A lone tryptophan sits among the tyrosines and charged side chains of a helical surface on LYR motif-containing protein 9 from Oomycota. That surface is the target for a 74-residue minibinder.

Target sequence: MESLRRESIALYRKIFRETRRLKPHERDYYRLFARGGFIGHSDEIDPARIKEIHERVLQDMEWILKKYTGKGLSSQ

Starting binder: MSISEKIALVMIKELQLRSVLWDAAKRKTLEELKEIVKEGIKELKELDKELGLPPMTKEEEEEFFAYAEELAAR

Co-folded model of the target and the binder:
């Protein structure tokens, strides 16, 4: 439970760091989209569901950053 | 609306299609996912046209089908 909470905080921070590479409107719109999909599940307690949400967010962010900036997520 | 806002709206529509495919892949076959992709591409093309943006490339369309295949293989 606590390790998943730490992972969620780290993912939230990563979203804000990585989305700085998007143009201003892209960044604003993506952050709103991610907030709805990620934060809207913040009361989720099932570890499998939390891991699924994290996987989905990382996969989408990799795709969006590659397409709109030319390079996916930063290493690690 | 500025060009940058128009691009951001298309980006969100693309992300929504990916989200629909992710959720659908839990219950649907690859053939059903491909039908969702076809409909999503149609909607994206309509949005591009409404916003005066260049049409989707074939490579962009193929990426959505490849995503559906990736999800079905999981």
């Amino acid at each position: 439970m606590e390790s998943l909470r730490r992972e969620s905080i780290a993912l939230y921070r990563k979203i804000f760091r990585e989305t700085r590479r998007l143009k201003p409107h892209e960044r604003d719109y993506y952050r709103l989209f991610a907030r709805g999909g990620f934060i809207g599940h913040s009361d989720e307690i099932d570890p499998a569901r939390i891991k699924e949400i994290h996987e989905r967010v990382l996969q989408d962010m990799e795709w969006i950053l590659k397409k709109y900036t030319g390079k996916g997520l930063s290493s690690q | 609306m500025s060009i940058s806002e128009k691009i951001a709206l298309v980006m969100i529509k693309e992300l929504q299609l990916r989200s629909v495919l992710w959720d659908a892949a839990k219950r649907k076959t690859l053939e059903e996912l491909k039908e969702i992709v076809k409909e999503g591409i149609k909607e994206l093309k309509e949005l591009d046209k409404e916003l005066g943006l260049p049409p989707m490339t074939k490579e962009e369309e193929e990426e959505f089908f490849a995503y559906a295949e990736e999800l079905a293989a999981r």

All structures and outcomes here are computed predictions, not measurements, and real binding may differ.

The tryptophan is the target's W63, and the binder's first helix lies against it through E14, L15 and R18. The start of that helix meets the target's H25 and Y29, while its far end reaches the target's E52 and R56. Each trial makes one substitution in the working design, the best binder so far.

True or false: I12A, in the first helix, strengthens binding? False; predicted binding gets weaker. Isoleucine rests against the target's Y29 and F33, whereas alanine reaches only Y29. The binder's L15 also loses touch with target W63, and its Y67 and E70 let go of target Q59.

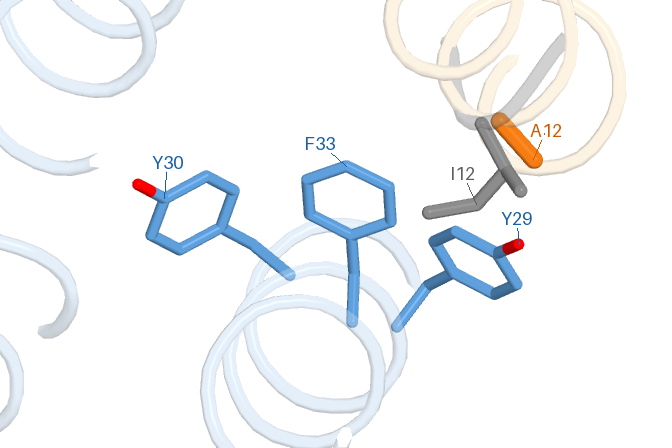
I12A beside target Y29, Y30 and F33, with the old side chain gray, the new one orange and target residues blue. The close-ups each come from a single predicted structure, whose polar contacts are dashed; the discussion ignores those that don't recur across predictions.

Does S4D, near the start of the first helix, compromise recognition of the target? No, modelled recognition is about the same. Aspartate stays against the target's H25 without serine's hydrogen bond, which suggests that this bond is dispensable. The working design keeps serine.

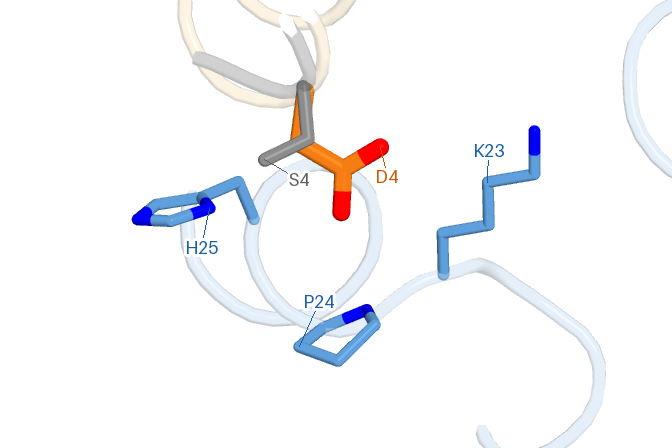
S4D beside target K23, P24 and H25.

How would you describe the impact of E5W on binding? Negative, the prediction says. Glutamate touches only the target's H25, while tryptophan adds hydrogen bonds to it and reaches Y29. Farther away, however, binder D23 loses its salt bridge to target R56, and binder Y67 its hydrogen bond to target Q59. These losses may outweigh the local gain.

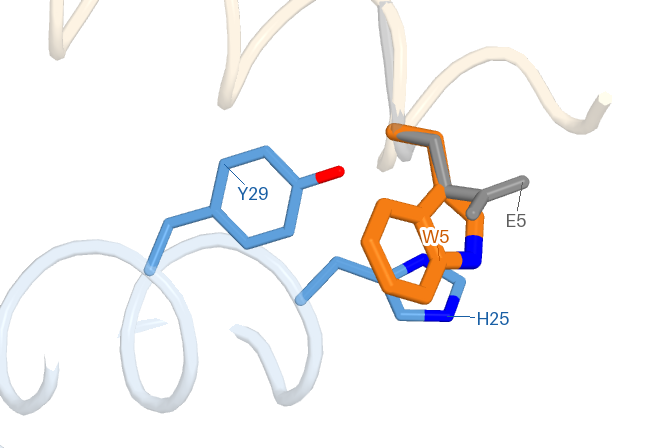
E5W beside target H25 and Y29.

Relative to the working design, would K26R be expected to raise or lower binding? Neither; it would likely leave binding unchanged. At this far end of the first helix, both side chains put a positive charge near the target's R49. Arginine gives up the salt bridge to target E52, and binder D23 loses its bridge to target R56, so neither pairing appears essential.

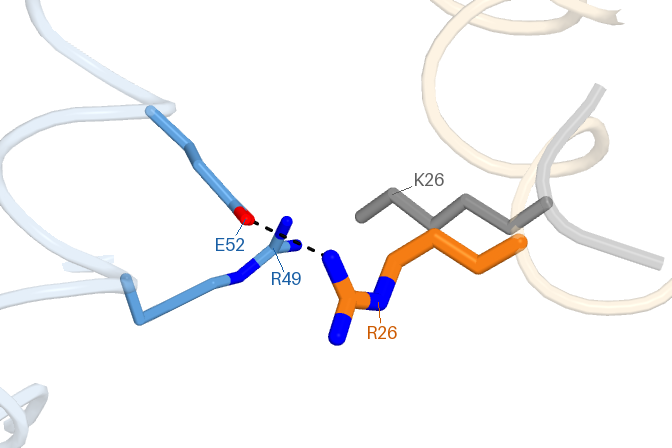
K26R beside target R49 and E52.

True or false: S4E makes for a weaker binder? True, it is predicted to be weaker. Like serine, glutamate hydrogen-bonds to the target's H25, and it also reaches that residue's backbone and target K23. The added contacts do not explain the decline.

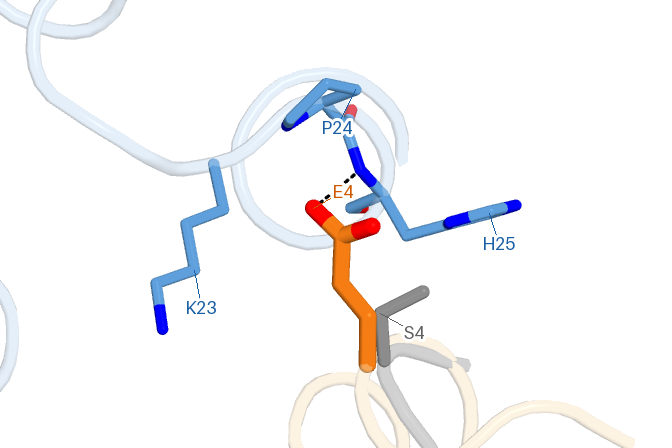
S4E beside target K23, P24 and H25.

Is it true that S4L strengthens binding? No; predicted binding gets much weaker. Serine offers the target's H25 a small polar partner, but with leucine the binder cannot be placed reliably. A bulky, oily group may be a poor match for this edge of the site.

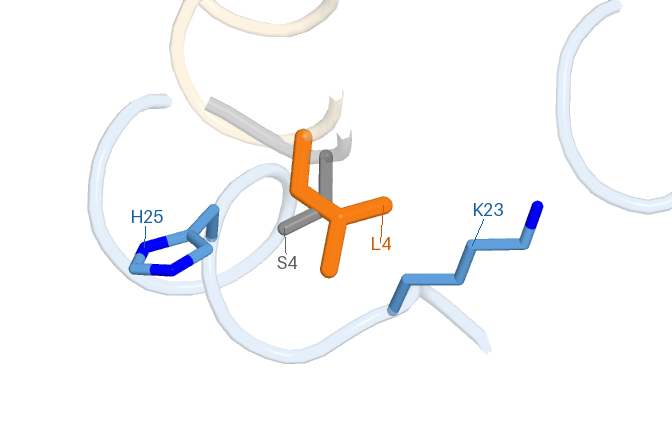
S4L with target K23 and H25.

Does S4R compromise recognition of the target? Yes, modelled recognition suffers. Arginine still touches the target's H25 but lacks the hydrogen bond. Since aspartate loses that bond harmlessly, and glutamate keeps one yet fares worse, size seems a better explanation than bonding or charge.

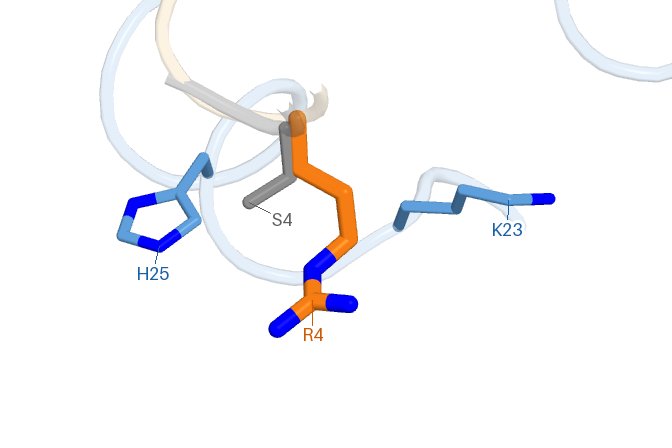
S4R beside target K23 and H25.

What impact would you expect R18A to have on binding? Strongly negative, according to the prediction. From the middle of the first helix, arginine forms a salt bridge with the target's D60 and lies against W63. Alanine has neither the charge nor the reach for these roles, and no dependable arrangement of the complex emerges.

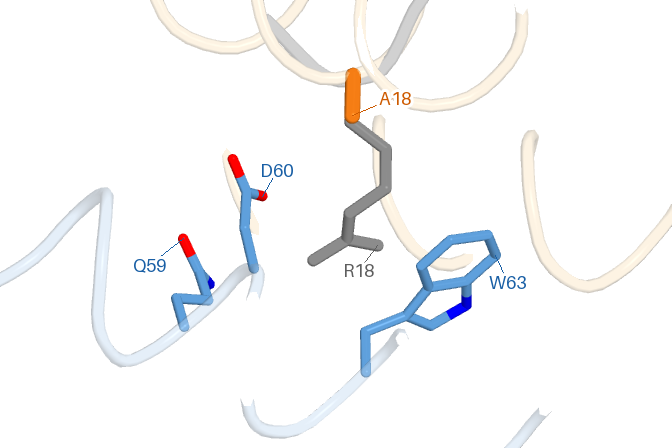
R18A laid onto the earlier design's pose, with target Q59, D60 and W63.

Would W22E be expected to raise or lower binding relative to the working design? Lower it sharply, most likely. The binder's tryptophan spreads across the target's E52, E55, R56 and Q59 and hydrogen-bonds to E52. With glutamate, the binder's placement becomes uncertain, plausibly because a broad ring gives way to a negative charge beside acidic neighbours.

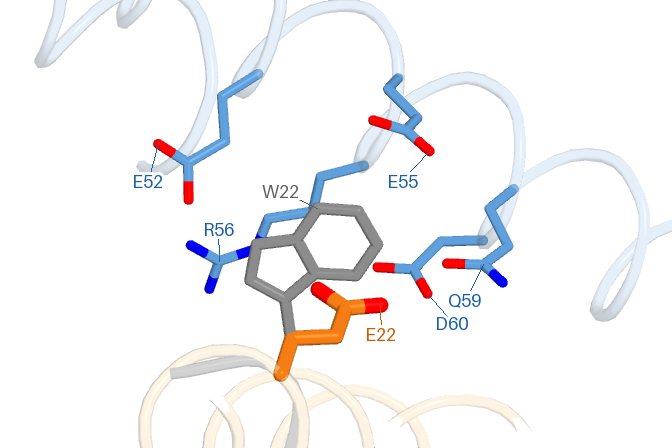
W22E laid onto the earlier design's pose, with target E52, E55, R56, Q59 and D60.

True or false: S19N weakens the binder's hold on the target? False, the predicted hold is stronger. Serine hydrogen-bonds to the target's R56, whereas asparagine leans against R56 and hydrogen-bonds to D60. The longer amide seems to span these neighbours well, even though binder D23 loses its salt bridge to R56. S19N joins the working design.

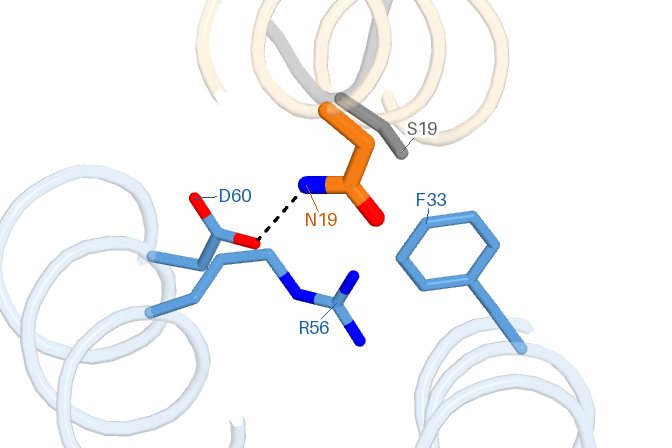
S19N beside target F33, R56 and D60.

True or false: with N19 in the binder, I12A strengthens binding? False; computed binding is much weaker. Without isoleucine to meet the target's Y29 and F33, the binder has no well-defined position this time. The asparagine apparently cannot make up for the missing hydrophobic bulk.

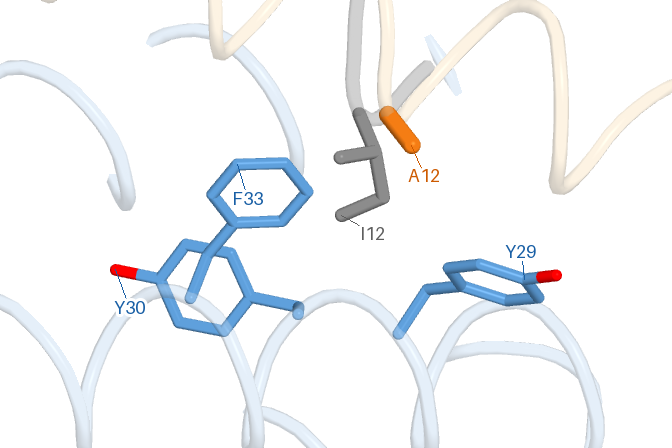
I12A with target Y29, Y30 and F33.

Does S4D compromise recognition now that the binder carries N19? No, predicted recognition is essentially unaffected. Aspartate again touches the target's H25 without the hydrogen bond. Elsewhere, binder E5 gains a hydrogen bond to target Y29, and binder W22 slips off target Q59. Serine stays.

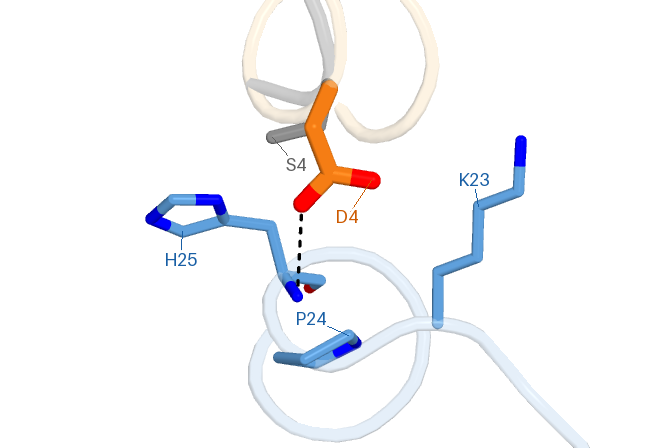
S4D with target K23, P24 and H25.

How would you describe the impact of E60P, in the binder's third helix? Strongly negative for predicted binding. Glutamate lies against the target's K67 and forms a salt bridge with it, while proline makes no lasting contact. Proline also lacks the backbone hydrogen that helices rely on, so the lost pairing, a disturbed helix or both could be responsible.

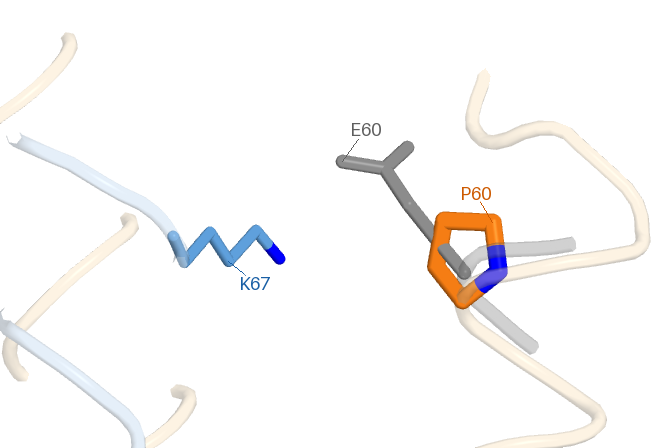
E60P with target K67.

Relative to the working design, would P54K, in a binder loop, be expected to raise or lower binding? Raise it, most likely. Neither proline nor lysine makes sustained contact with the target, so contacts do not explain the gain. A change in loop flexibility or overall charge is possible but untested. P54K is carried forward alongside S19N.

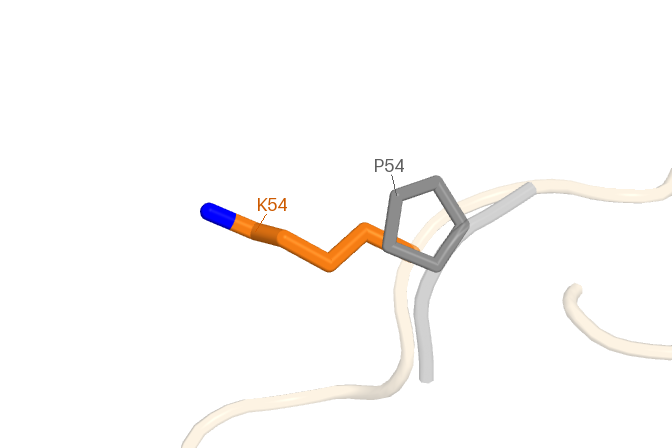
P54K, with no target residue near enough to draw.

True or false: adding S4D to this updated design makes it a weaker binder? False; its predicted binding barely shifts. Serine's hydrogen bond to the target's H25 gives way to glancing contact with K23 and H25. A short polar residue again seems sufficient, and the working design is unchanged.

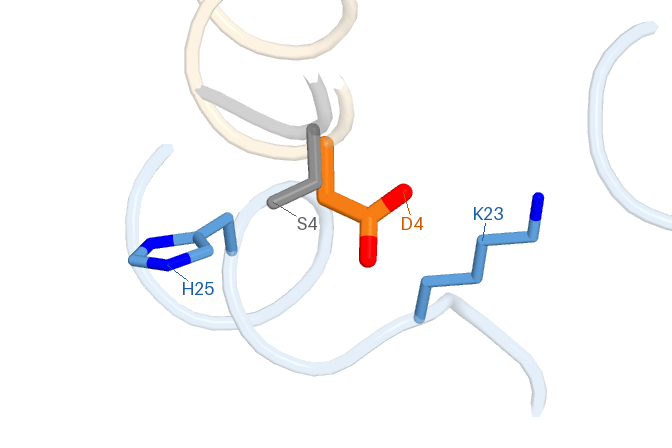
S4D near target K23 and H25.

Is it true that I12A strengthens binding once the binder has both N19 and K54? No; predicted binding falls steeply. Alanine only grazes the target's Y29 and leaves F33 untouched, where isoleucine meets both. Its poor showing in every background suggests that these rings need a substantial nonpolar partner.

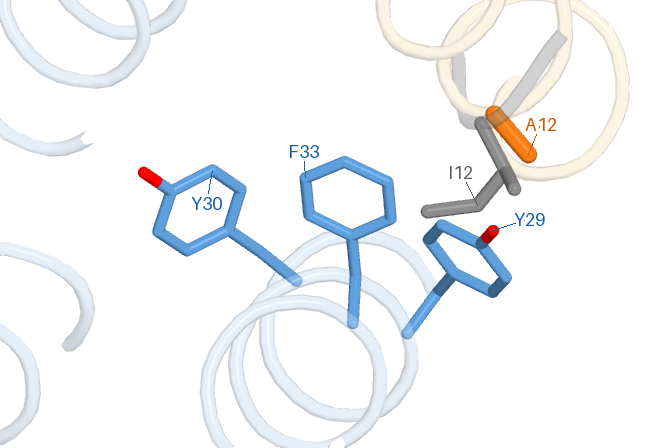
I12A near target Y29, Y30 and F33.

Does E14I compromise recognition of the target? Yes, modelled recognition is severely compromised. Glutamate touches the target's W63, pairs with K67 and hydrogen-bonds to Y68. Isoleucine contacts W63 and I64 but can make neither polar link. The binder shifts, its S4 and E5 leave target H25, and its R18 comes near the like-charged target R56. The polar links may therefore help hold the helix in register.

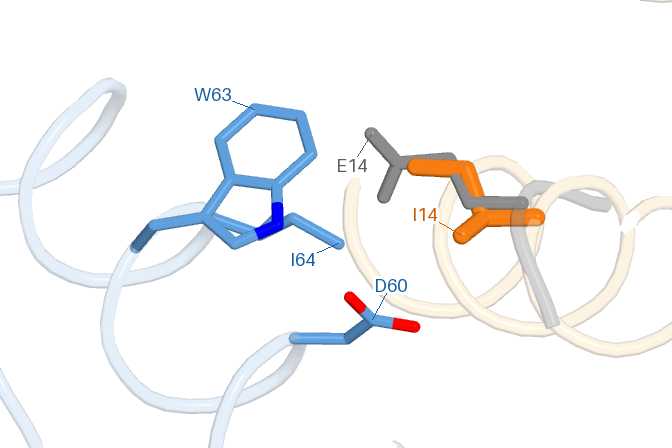
E14I with target D60, W63 and I64, the old binder laid onto the new pose.

What impact would you expect from L15R? A large loss of predicted binding. Leucine nestles among the target's Y30, F33, D60, W63 and I64, and with arginine no trustworthy bound arrangement is found. Burying a long, charged side chain in this mostly nonpolar hollow is probably costly, even with D60 nearby.

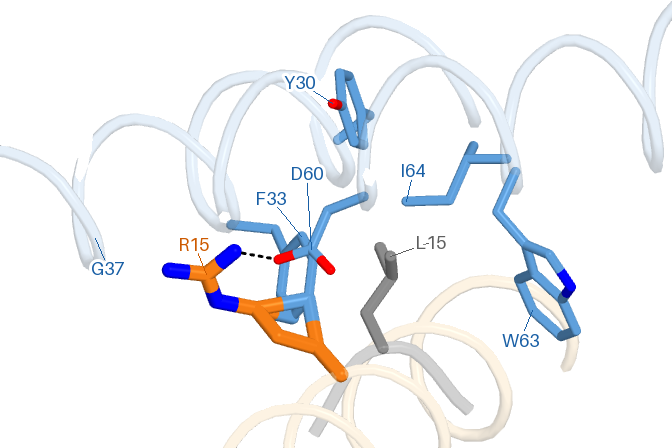
L15R with target Y30, F33, D60, W63 and I64.

Would E5R be expected to raise or lower binding against the working design? Neither; binding would likely stay about level. Arginine keeps the contact with the target's H25 and adds Y29. Binder W22 gains a hydrogen bond to target E52, but binder D23 comes near that same acid, and binder S4 sits less closely against H25. These changes may cancel, and glutamate is retained.

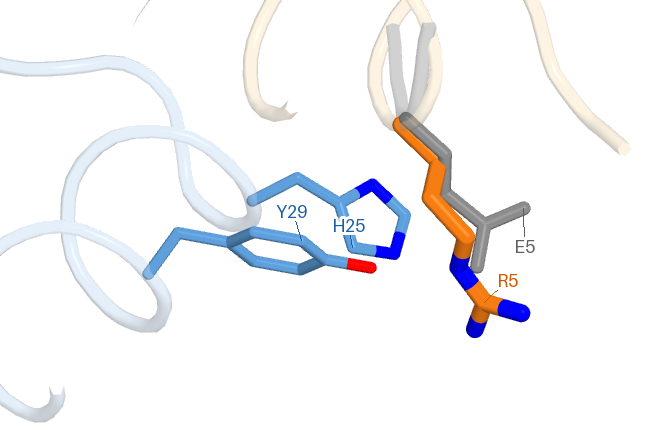
E5R beside target H25 and Y29.

The best design overall carries S19N and P54K. It is predicted to bind far better than the starting binder, and its interface is modelled with confidence.

Final binder: MSISEKIALVMIKELQLRNVLWDAAKRKTLEELKEIVKEGIKELKELDKELGLKPMTKEEEEEFFAYAEELAAR

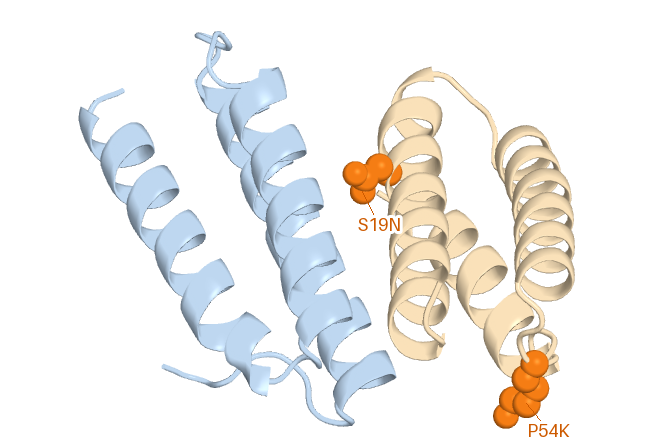
The whole final complex, with the target pale blue, the binder pale orange and the S19N and P54K side chains as orange spheres.

For this target, the predictions favor a helix with a nonpolar centre and well-matched polar residues around it. The binder's I12 supplies hydrophobic bulk against the target's Y29 and F33, and its L15 fills the hollow beside target W63. Around them, binder E14 offers an acid to target K67 and Y68, binder R18 a positive charge to target D60, and binder N19 an amide between target R56 and D60. A broad aromatic ring at binder position 22 covers the target's surface from E52 to Q59, and the binder's E60 supports the interface at target K67.

At the margins, the predictions favor serine or aspartate at binder position 4 and lysine over proline at loop position 54, while arginine is tolerated at binder positions 5 and 26. They argue against enlarging binder position 4, placing tryptophan at 5, trimming 12 or 18 to alanine, making 14 nonpolar, introducing a positive charge at 15 or a negative one at 22, and putting proline into the helix at 60.